# Mutating an antibody Fv against a Lactobacillaceae minor capsid protein

The target is a minor capsid protein from Lactobacillaceae.

Target sequence: MDLDVQLCNFIRGLGGDAANCGLGFVPANGQLSLQMDPGSKATQTYFNGNQDMAMNFELSLNSDSYKTARDTLNPIADALTNLEELNSADGSFDFDHIEIAGMPFNQLIDNIGNVYWITNFIAYVTKNN

Starting antibody Fv: VH: EVKLVESGGGLVKPGGSLKLSCAASGFTISKYVMSWVRQTPEKRLEWVVSIYLLGDTSYLDSVKGRFTVSRDNARNILYLQMTSLRSEDTAMYFCARVGGPYTGNFTGMDVWGAGTSVTVSS VL: DVLMTQTPLSLPVSLGDQASISCRSSQTLQLSPGNNLLDWFLQKPGQSPKLLIYKASNRASGVPDRFSGSGSGTDFTLKISRVEAEDLGVYYCFQTRSVLWTFGGGTKLEIK

The predicted pose of the binder on its target:
């Protein structure tokens, strides 16, 4: 299922700091990365074998600046929540919508003092089997 | 039919200005990253500028500060305002649509116009 | 800037031959595992460029399966299994991994 690739492509298409969004890596300083989290699950399985899925994602920005985090992540969060259409390259999913609960980002500091700003969101799709 | 048509090219002296237009039909330009690409007389292709979904822009360094991309979403037209033109800006200028995750499966430039010629000469 | 080097500059072939064109980048074009931001274009005489391959190995719509792309990181190859007359022209590789997008210098595929 190419959902993560298509979401990353959409984010990169927003421009500005989003244009260098990576996929599946911990971001280096000044970089943004998208990752699919464990805990994605089927919410319904249909008779034909298709499944409604809640897919958990994490968008991470490596920066020590709150202003950079706000100015980078808020426009992305707004664009994601307004996203109505996202096409699969191989027909593996049909896109429904994205939800972001609460504030669009939270701070995380790792064991060696790197600062990350994290947006968690859920993509609701139908997985085509 | 998806189509891009450039216009506004011509002959101009060094230091002059031109404004190129790219009329799009069959799709909505605000749903795509849009680009200008030029081809020099030596047949070298050179990306010039992109305008992204939210209006942010990226420019080739040699044109930054001299060229300005803009779009009129109501008229479905992409523009390239060129100022302080130099002889090295002589090229065929193409408008291109970047195939995107929003409405397509591609990240390449999947639709091109036929181009408009710009000649900068004394 | 990401430098894109194509070889050969000119590739003379007979119809029905296999052709192979190389593109090398000065920096990795890998966005993530299995995702390399390298595209291939064909420009036929008097025409604008046309997308053949995107993300190193994916054929664009309407592109015959005799075209194939491969490679990752910094080294990429376009292959044509059986050259036809309609395949003649100049091939360009192109990267979007950097925000400053760059083309290769081109490879002219022509009849011997």
């Amino acid at each position: 299922m190419d959902l993560d690739v298509q979401l990353c492509n959409f984010i990169r298409g927003l421009g500005g700091d989003a244009a260098n969004c990576g996929l599946g890596f911990v971001p280096a300083n000044g970089q943004l990365s998208l990752q699919m989290d464990p805990g994605s699950k089927a919410t319904q399985t249909y008779f034909n074998g298709n499944q409604d899925m809640a897919m958990n994602f994490e968008l991470s920005l490596n920066s020590d600046s709150y202003k950079t985090a706000r100015d980078t992540l808020n426009p992305i969060a707004d664009a994601l929540t307004n996203l109505e259409e996202l096409n699969s390259a191989d027909g593996s999913f049909d896109f429904d919508h994205i939800e972001i609960a609460g504030m669009p980002f939270n701070q995380l500091i790792d064991n060696i003092g790197n600062v990350y700003w994290i947006t968690n969101f859920i993509a609701y799709v139908t997985k085509n089997n | 039919e998806v189509k891009l048509v450039e216009s506004g090219g011509g002959l101009v002296k060094p230091g002059g200005s031109l404004k190129l237009s790219c009329a799009a039909s069959g799709f909505t330009i605000s749903k795509y990253v849009m680009s200008w690409v030029r081809q020099t007389p030596e047949k070298r292709l050179e990306w010039v500028v992109s305008i992204y979904l939210l209006g942010d822009t990226s420019y080739l360094d040699s044109v930054k500060g001299r060229f300005t991309v803009s779009r009129d979403n109501a008229r479905n037209i992409l523009y390239l305002q060129m100022t302080s033109l130099r002889s090295e800006d002589t090229a065929m200028y193409f408008c291109a649509r970047v195939g995107g995750p929003y409405t397509g499966n591609f990240t390449g430039m999947d639709v091109w116009g036929a181009g408009t010629s710009v000649t900068v000469s004394s | 800037d990401v430098l894109m080097t194509q070889t050969p500059l000119s590739l003379p072939v007979s119809l029905g031959d296999q052709a192979s064109i190389s593109c090398r980048s000065s920096q990795t074009l890998q966005l993530s595992p299995g995702n390399n931001l390298l595209d291939w274009f064909l420009q036929k005489p008097g025409q604008s460029p046309k997308l053949l391959i995107y993300k190193a190995s994916n054929r664009a719509s309407g592109v015959p399966d005799r075209f194939s792309g491969s490679g990752s990181g910094t080294d990429f190859t376009l292959k044509i299994s059986r050259v036809e007359a309609e395949d003649l022209g100049v091939y360009y590789c192109f990267q979007t991994r950097s925000v400053l997008w760059t083309f290769g210098g081109g490879t002219k595929l022509e009849i011997k």

All structures and binding effects described here were computed, not measured, with each design judged by the score of its predicted interface.

## 1. L:S32I

The first mutation replaced L:Ser32, a CDR-L1 residue lying against the target's Leu23. (H: and L: mark the antibody's heavy and light chains, each numbered sequentially; target residues have no prefix.)

By the score, the design was level with its parent, the starting Fv, and was not kept. Isoleucine touched Gly22 as well as Leu23, but covering more of this loop apparently added little.

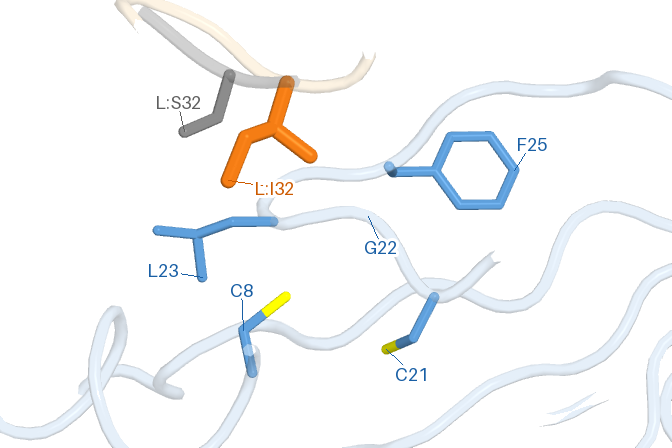
L:S32I near Cys21, Gly22 and Leu23, with the old side chain in gray, the new one in orange and target residues in blue. Throughout, dashed lines are the polar contacts of just the one model drawn; some don't hold up in repeat predictions, and the text doesn't count them.

## 2. H:Y102S/L:S32L

H:Tyr102 in CDR-H3 rested on Phe10 and Leu83, and L:Ser32 on Leu23. Here they became serine and leucine, respectively.

The pair was predicted to bind far worse and was discarded. No reliable complex emerged, so there were no new contacts to examine. Removing an aromatic ring from a hydrophobic patch was one possible cause and a poor fit for leucine another, but this design could not separate them.

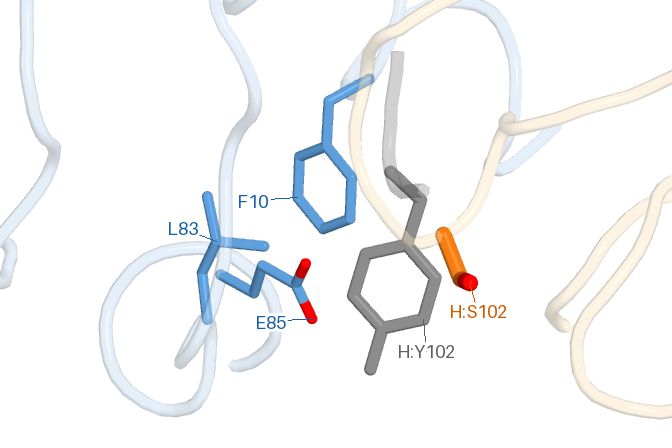
H:Y102S beside Phe10, Leu83 and Glu85.

## 3. H:Y102S

This design made the H:Tyr102 mutation alone, removing the ring that met Phe10 and Leu83.

Predicted binding was essentially unchanged, and the parent stayed. Serine only grazed Asn87, so the ring appeared dispensable in this background. The collapse of design 2 therefore probably arose from L:S32L or from the combination. Since isoleucine had been tolerated at L:32, hydrophobicity alone would not explain it.

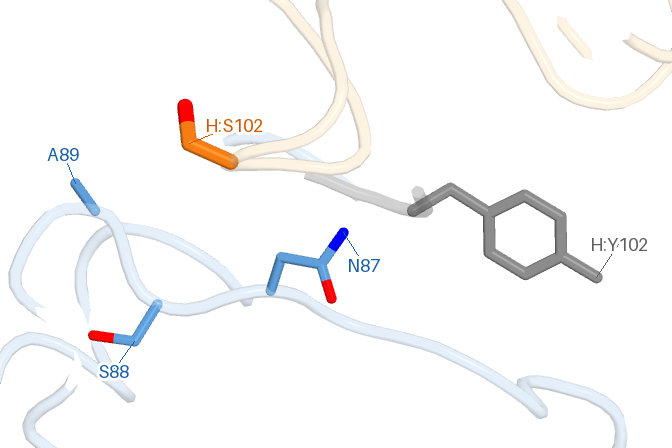
H:Y102S near Asn87, Ser88 and Ala89, with the old binder laid onto the new pose.

## 4. L:T96A

L:Thr96 in CDR-L3, which hydrogen-bonded to Arg12 through its backbone, was trimmed to alanine.

The score showed no real difference, and threonine was retained. Alanine made the same bond. A main-chain interaction can survive a change of side chain as long as the loop holds its shape.

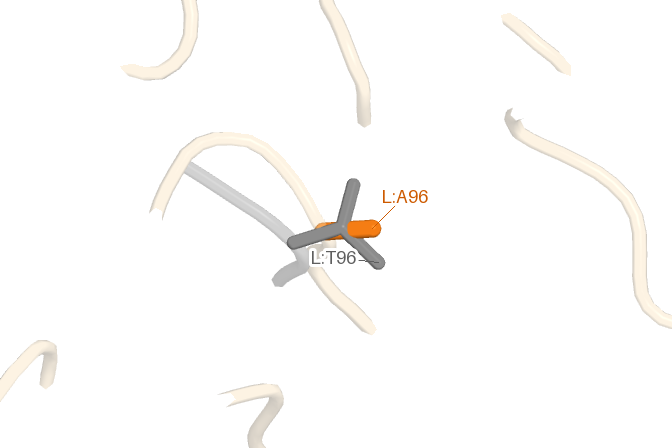
L:T96A, with no target residue close enough to be drawn.

## 5. H:T107V

H:Thr107 in CDR-H3 made only glancing contact with Asn9. Valine preserved its branched shape but exchanged the hydroxyl for a methyl group.

This design was predicted to bind about as well as the parent, which remained in place. Valine had no consistent contact with the target, suggesting that the position contributed little either way.

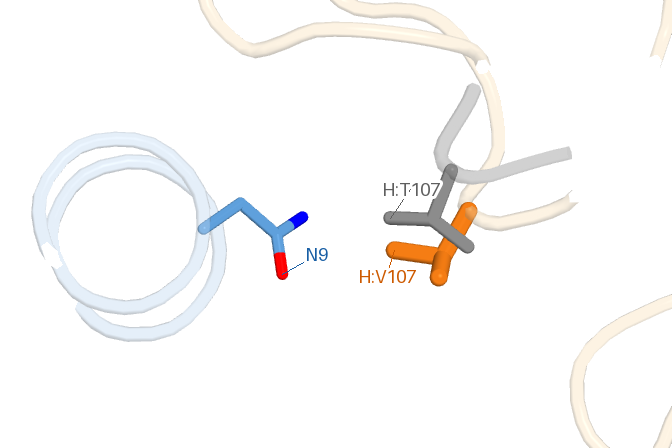
H:T107V next to Asn9.

## 6. L:L31N/L:K55R

L:Leu31 in CDR-L1 sat against Cys8, while L:Lys55 in CDR-L2 brushed Val5 and Asn9. They were changed to asparagine and arginine.

The result was far inferior by the score and was dropped. The Fv could not be placed on the target with confidence. A polar amide may have suited the nonpolar surface at Cys8 poorly, or the bulkier arginine may have disturbed its surroundings; neither mutation was tested alone.

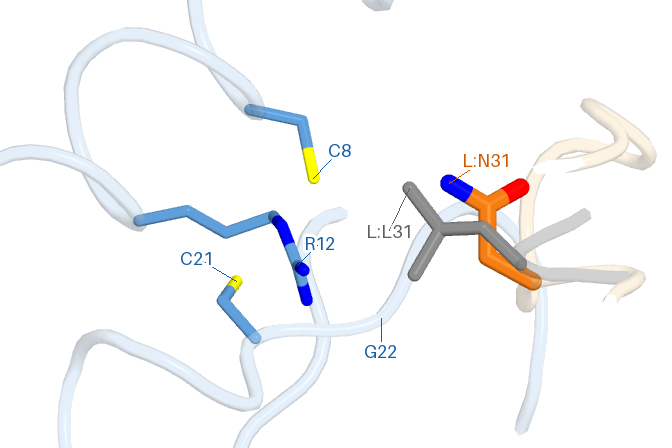
L:L31N near Cys8, Arg12, Cys21 and Gly22, with the variant laid onto the earlier design's pose.

## 7. H:G104F

H:Gly104 in CDR-H3, lightly touching Gln6 and Asn87, was given a phenylalanine side chain.

Predicted binding barely moved, so the mutation was not carried forward. Phenylalanine merely skimmed Gln6. The ring evidently had room, but seemed to find no hydrophobic surface to cover.

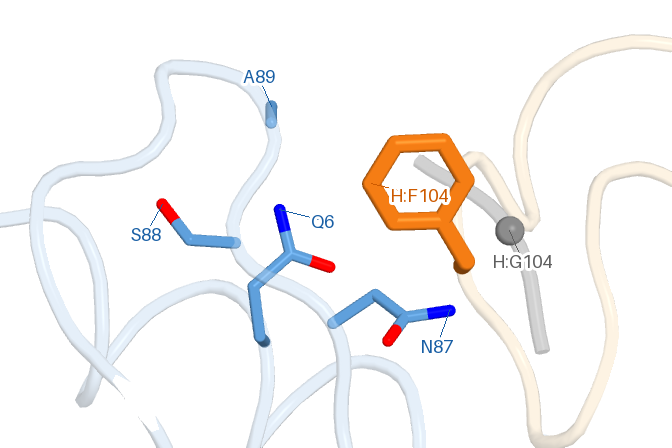
H:G104F with Gln6, Asn87, Ser88 and Ala89.

## 8. L:L31M

L:Leu31, the residue against Cys8, was exchanged for the more flexible methionine.

The design tied with the parent by the score and did not replace it. Methionine kept the Cys8 contact, and elsewhere the backbone of H:Gly104 gained a hydrogen bond to Gln6. Either nonpolar side chain seemed adequate at L:31.

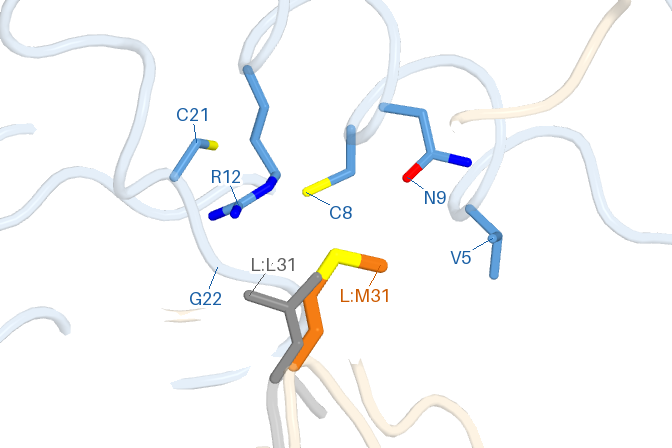
L:L31M among Val5, Cys8, Asn9, Arg12, Cys21 and Gly22.

## 9. H:L53Y/L:R97Y

H:Leu53 in CDR-H2 packed against helix residues Phe10, Gly13 and Leu14, with a main-chain hydrogen bond to Gly13. L:Arg97 in CDR-L3 held its positive charge close to that of Arg12. Both became tyrosine.

This design was predicted to bind better and became the new parent. H:Tyr53 lay on Phe10 and Gly13, without the Leu14 contact or, in this model, the hydrogen bond. L:Tyr97 bonded to Arg12 through its backbone. Elsewhere, H:Val33 lost contact with Gly13, and H:Asp56 with Gly16.

Relief of charge repulsion at Arg12 was a plausible reason for the gain, as was aromatic packing against Phe10. Because the mutations came together, neither could be given the credit.

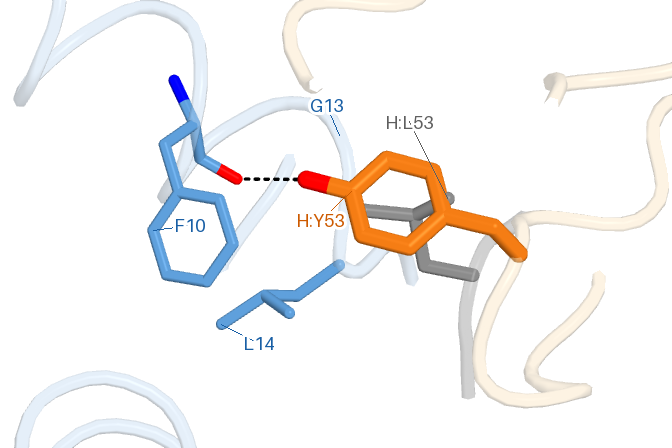
H:L53Y against Phe10, Gly13 and Leu14.

## 10. H:N105D

H:Asn105 in CDR-H3 had hydrogen-bonded to the Ala89 backbone in the starting complex, but had no stable target contact in the current parent. Aspartate introduced a negative charge with almost no change in size.

The design was superior by the score and took over as parent. Yet aspartate only just reached Ala89, and L:Val99 lost its packing against Ala19 and Asn20. These contacts did not explain the improvement.

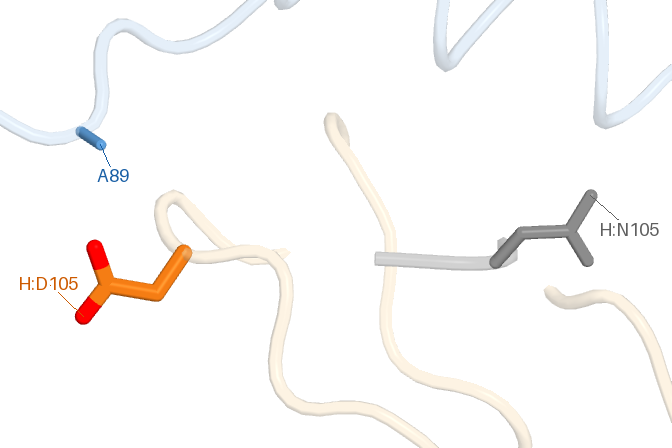
H:N105D near Ala89, with the old binder laid onto the new pose.

## 11. H:Y52N

H:Tyr52 in CDR-H2 covered Gly13, Leu14, Gly15 and Ala19, where the target's helix ends and a loop begins. It was replaced by asparagine.

The mutant was predicted to bind far worse, and tyrosine stayed. No trustworthy bound arrangement was found. Glycines leave the backbone exposed for a flat ring to lie on, and a short, polar side chain probably could not cover that surface.

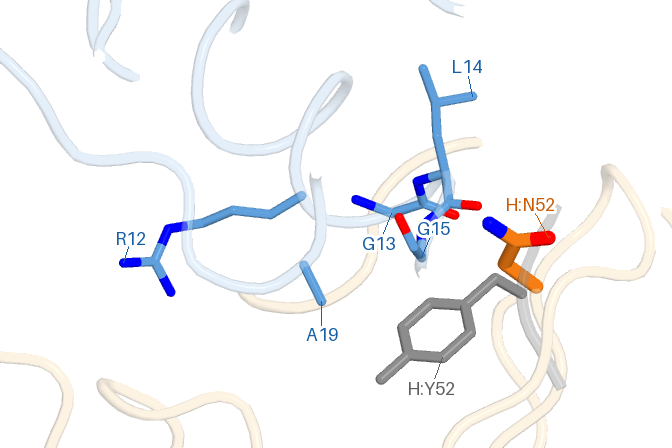
H:Y52N near Gly13, Leu14, Gly15 and Ala19, with the variant laid onto the earlier design's pose.

## 12. L:S98M

L:Ser98 in CDR-L3 formed a hydrogen bond with Asn29. Methionine substituted a longer, nonpolar side chain for its hydroxyl.

Better binding was predicted, making this design the parent. Methionine gave up the hydrogen bond and settled against Asn20, while H:Tyr52 lost its contact with Ala19. The new packing may have been worth more than a polar bond for which water could compete.

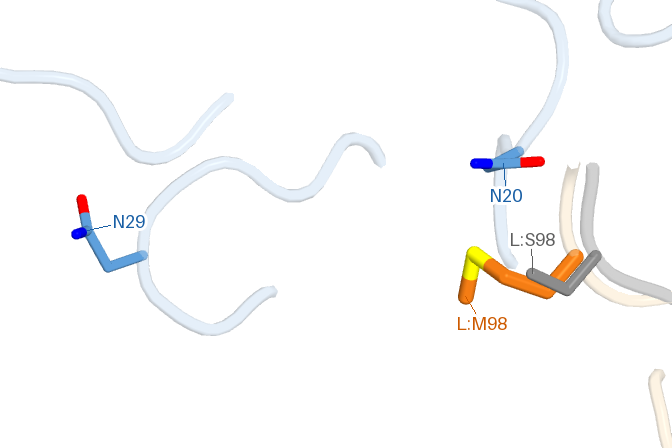
L:S98M with Asn20 and Asn29.

## 13. H:L54Y

H:Leu54 in CDR-H2, which contacted Leu14, was enlarged to tyrosine.

The score rated the design comparable to the parent, and it was set aside. Tyrosine kept Leu14 and extended to Ala79. Leucine probably already supplied most of the useful packing.

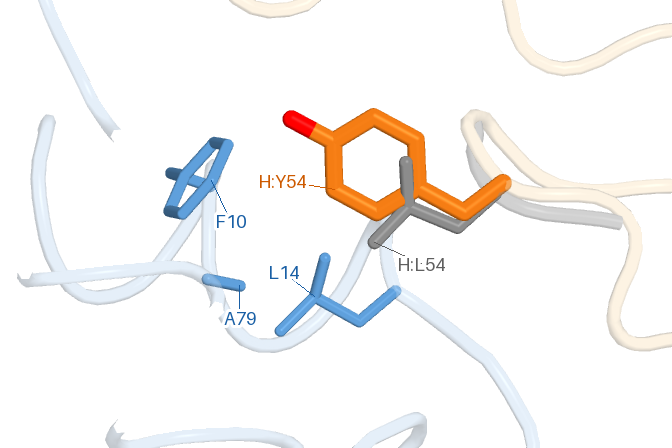
H:L54Y near Phe10, Leu14 and Ala79.

## 14. H:L54Y/H:T103F

Tyrosine again replaced H:Leu54 beside Leu14, this time with phenylalanine at H:Thr103. That CDR-H3 threonine lay against Glu85, and its backbone hydrogen-bonded to both the main chain and side chain of Asn87.

No appreciable change in binding was predicted, so neither mutation was adopted. H:Tyr54 again touched Leu14 and Ala79. H:Phe103 preserved the Glu85 contact and the main-chain pairing with Asn87, but not the bond to its side chain, and L:Met98 gained contact with Asn29. As H:L54Y alone had been neutral, the ring at H:103 seemed to offer no net benefit.

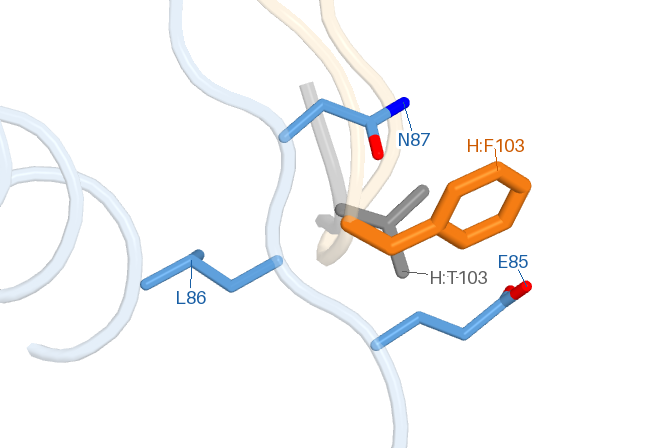
H:T103F alongside Glu85, Leu86 and Asn87.

## 15. H:L54F

H:Leu54, still resting on Leu14, was mutated to phenylalanine.

The design was neither superior nor inferior by the score, and leucine remained. Phenylalanine contacted Phe10 as well as Leu14. All the residues tried here reached Leu14, suggesting that further bulk added little.

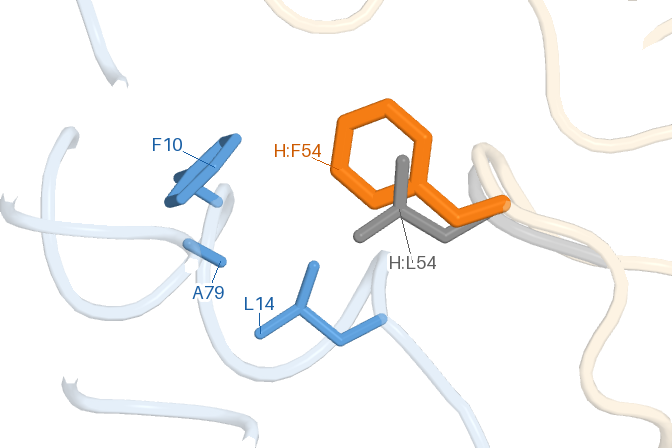
H:L54F beside Phe10, Leu14 and Ala79.

## The best design and what the predictions favor

Design 12, carrying H:L53Y/H:N105D/L:R97Y/L:S98M, was the best overall and was predicted to bind far better than the starting Fv.

Final sequence: VH: EVKLVESGGGLVKPGGSLKLSCAASGFTISKYVMSWVRQTPEKRLEWVVSIYYLGDTSYLDSVKGRFTVSRDNARNILYLQMTSLRSEDTAMYFCARVGGPYTGDFTGMDVWGAGTSVTVSS VL: DVLMTQTPLSLPVSLGDQASISCRSSQTLQLSPGNNLLDWFLQKPGQSPKLLIYKASNRASGVPDRFSGSGSGTDFTLKISRVEAEDLGVYYCFQTYMVLWTFGGGTKLEIK

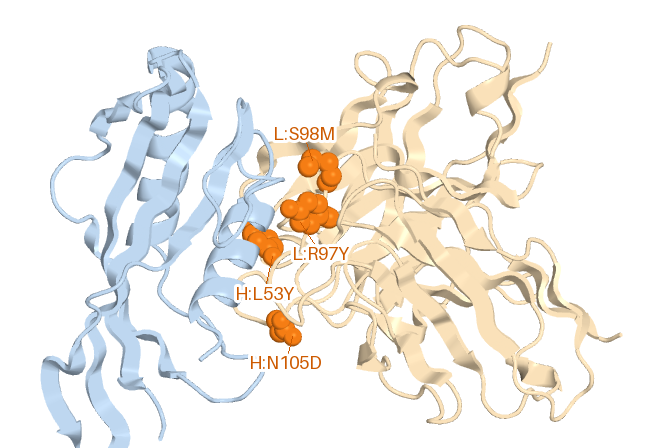
The whole final complex, with the target in pale blue, the binder in pale orange and side chains that differ from the start as orange spheres.

The final interface was modelled with confidence and centered on the helix spanning Val5 to Leu14 and the neighboring loops. In this model, H:Tyr53 showed the main-chain bond to Gly13, and H:Asp105 hydrogen-bonded to Gln6, a possible clue to its benefit.

Around Phe10 and Gly13–Gly15, the predictions favor broad side chains from CDR-H2: tyrosine at H:52 above all, tyrosine at H:53, and leucine or an aromatic residue at H:54. Near Arg12, they favor backbone hydrogen bonds from L:96 and L:97 and an uncharged residue at L:97, although that mutation was only tested together with H:L53Y. They also favor methionine at L:98 against Asn20, aspartate at H:105, and a nonpolar residue at L:31 against Cys8, with the H:103 backbone paired to Asn87.

The predictions argue against shrinking H:Tyr52 to asparagine, against the pairs H:Y102S/L:S32L and L:L31N/L:K55R, and, more tentatively, against a positive charge beside Arg12. Extra bulk at H:54, H:103 or H:104 brought no predicted advantage, even where it touched more of the target.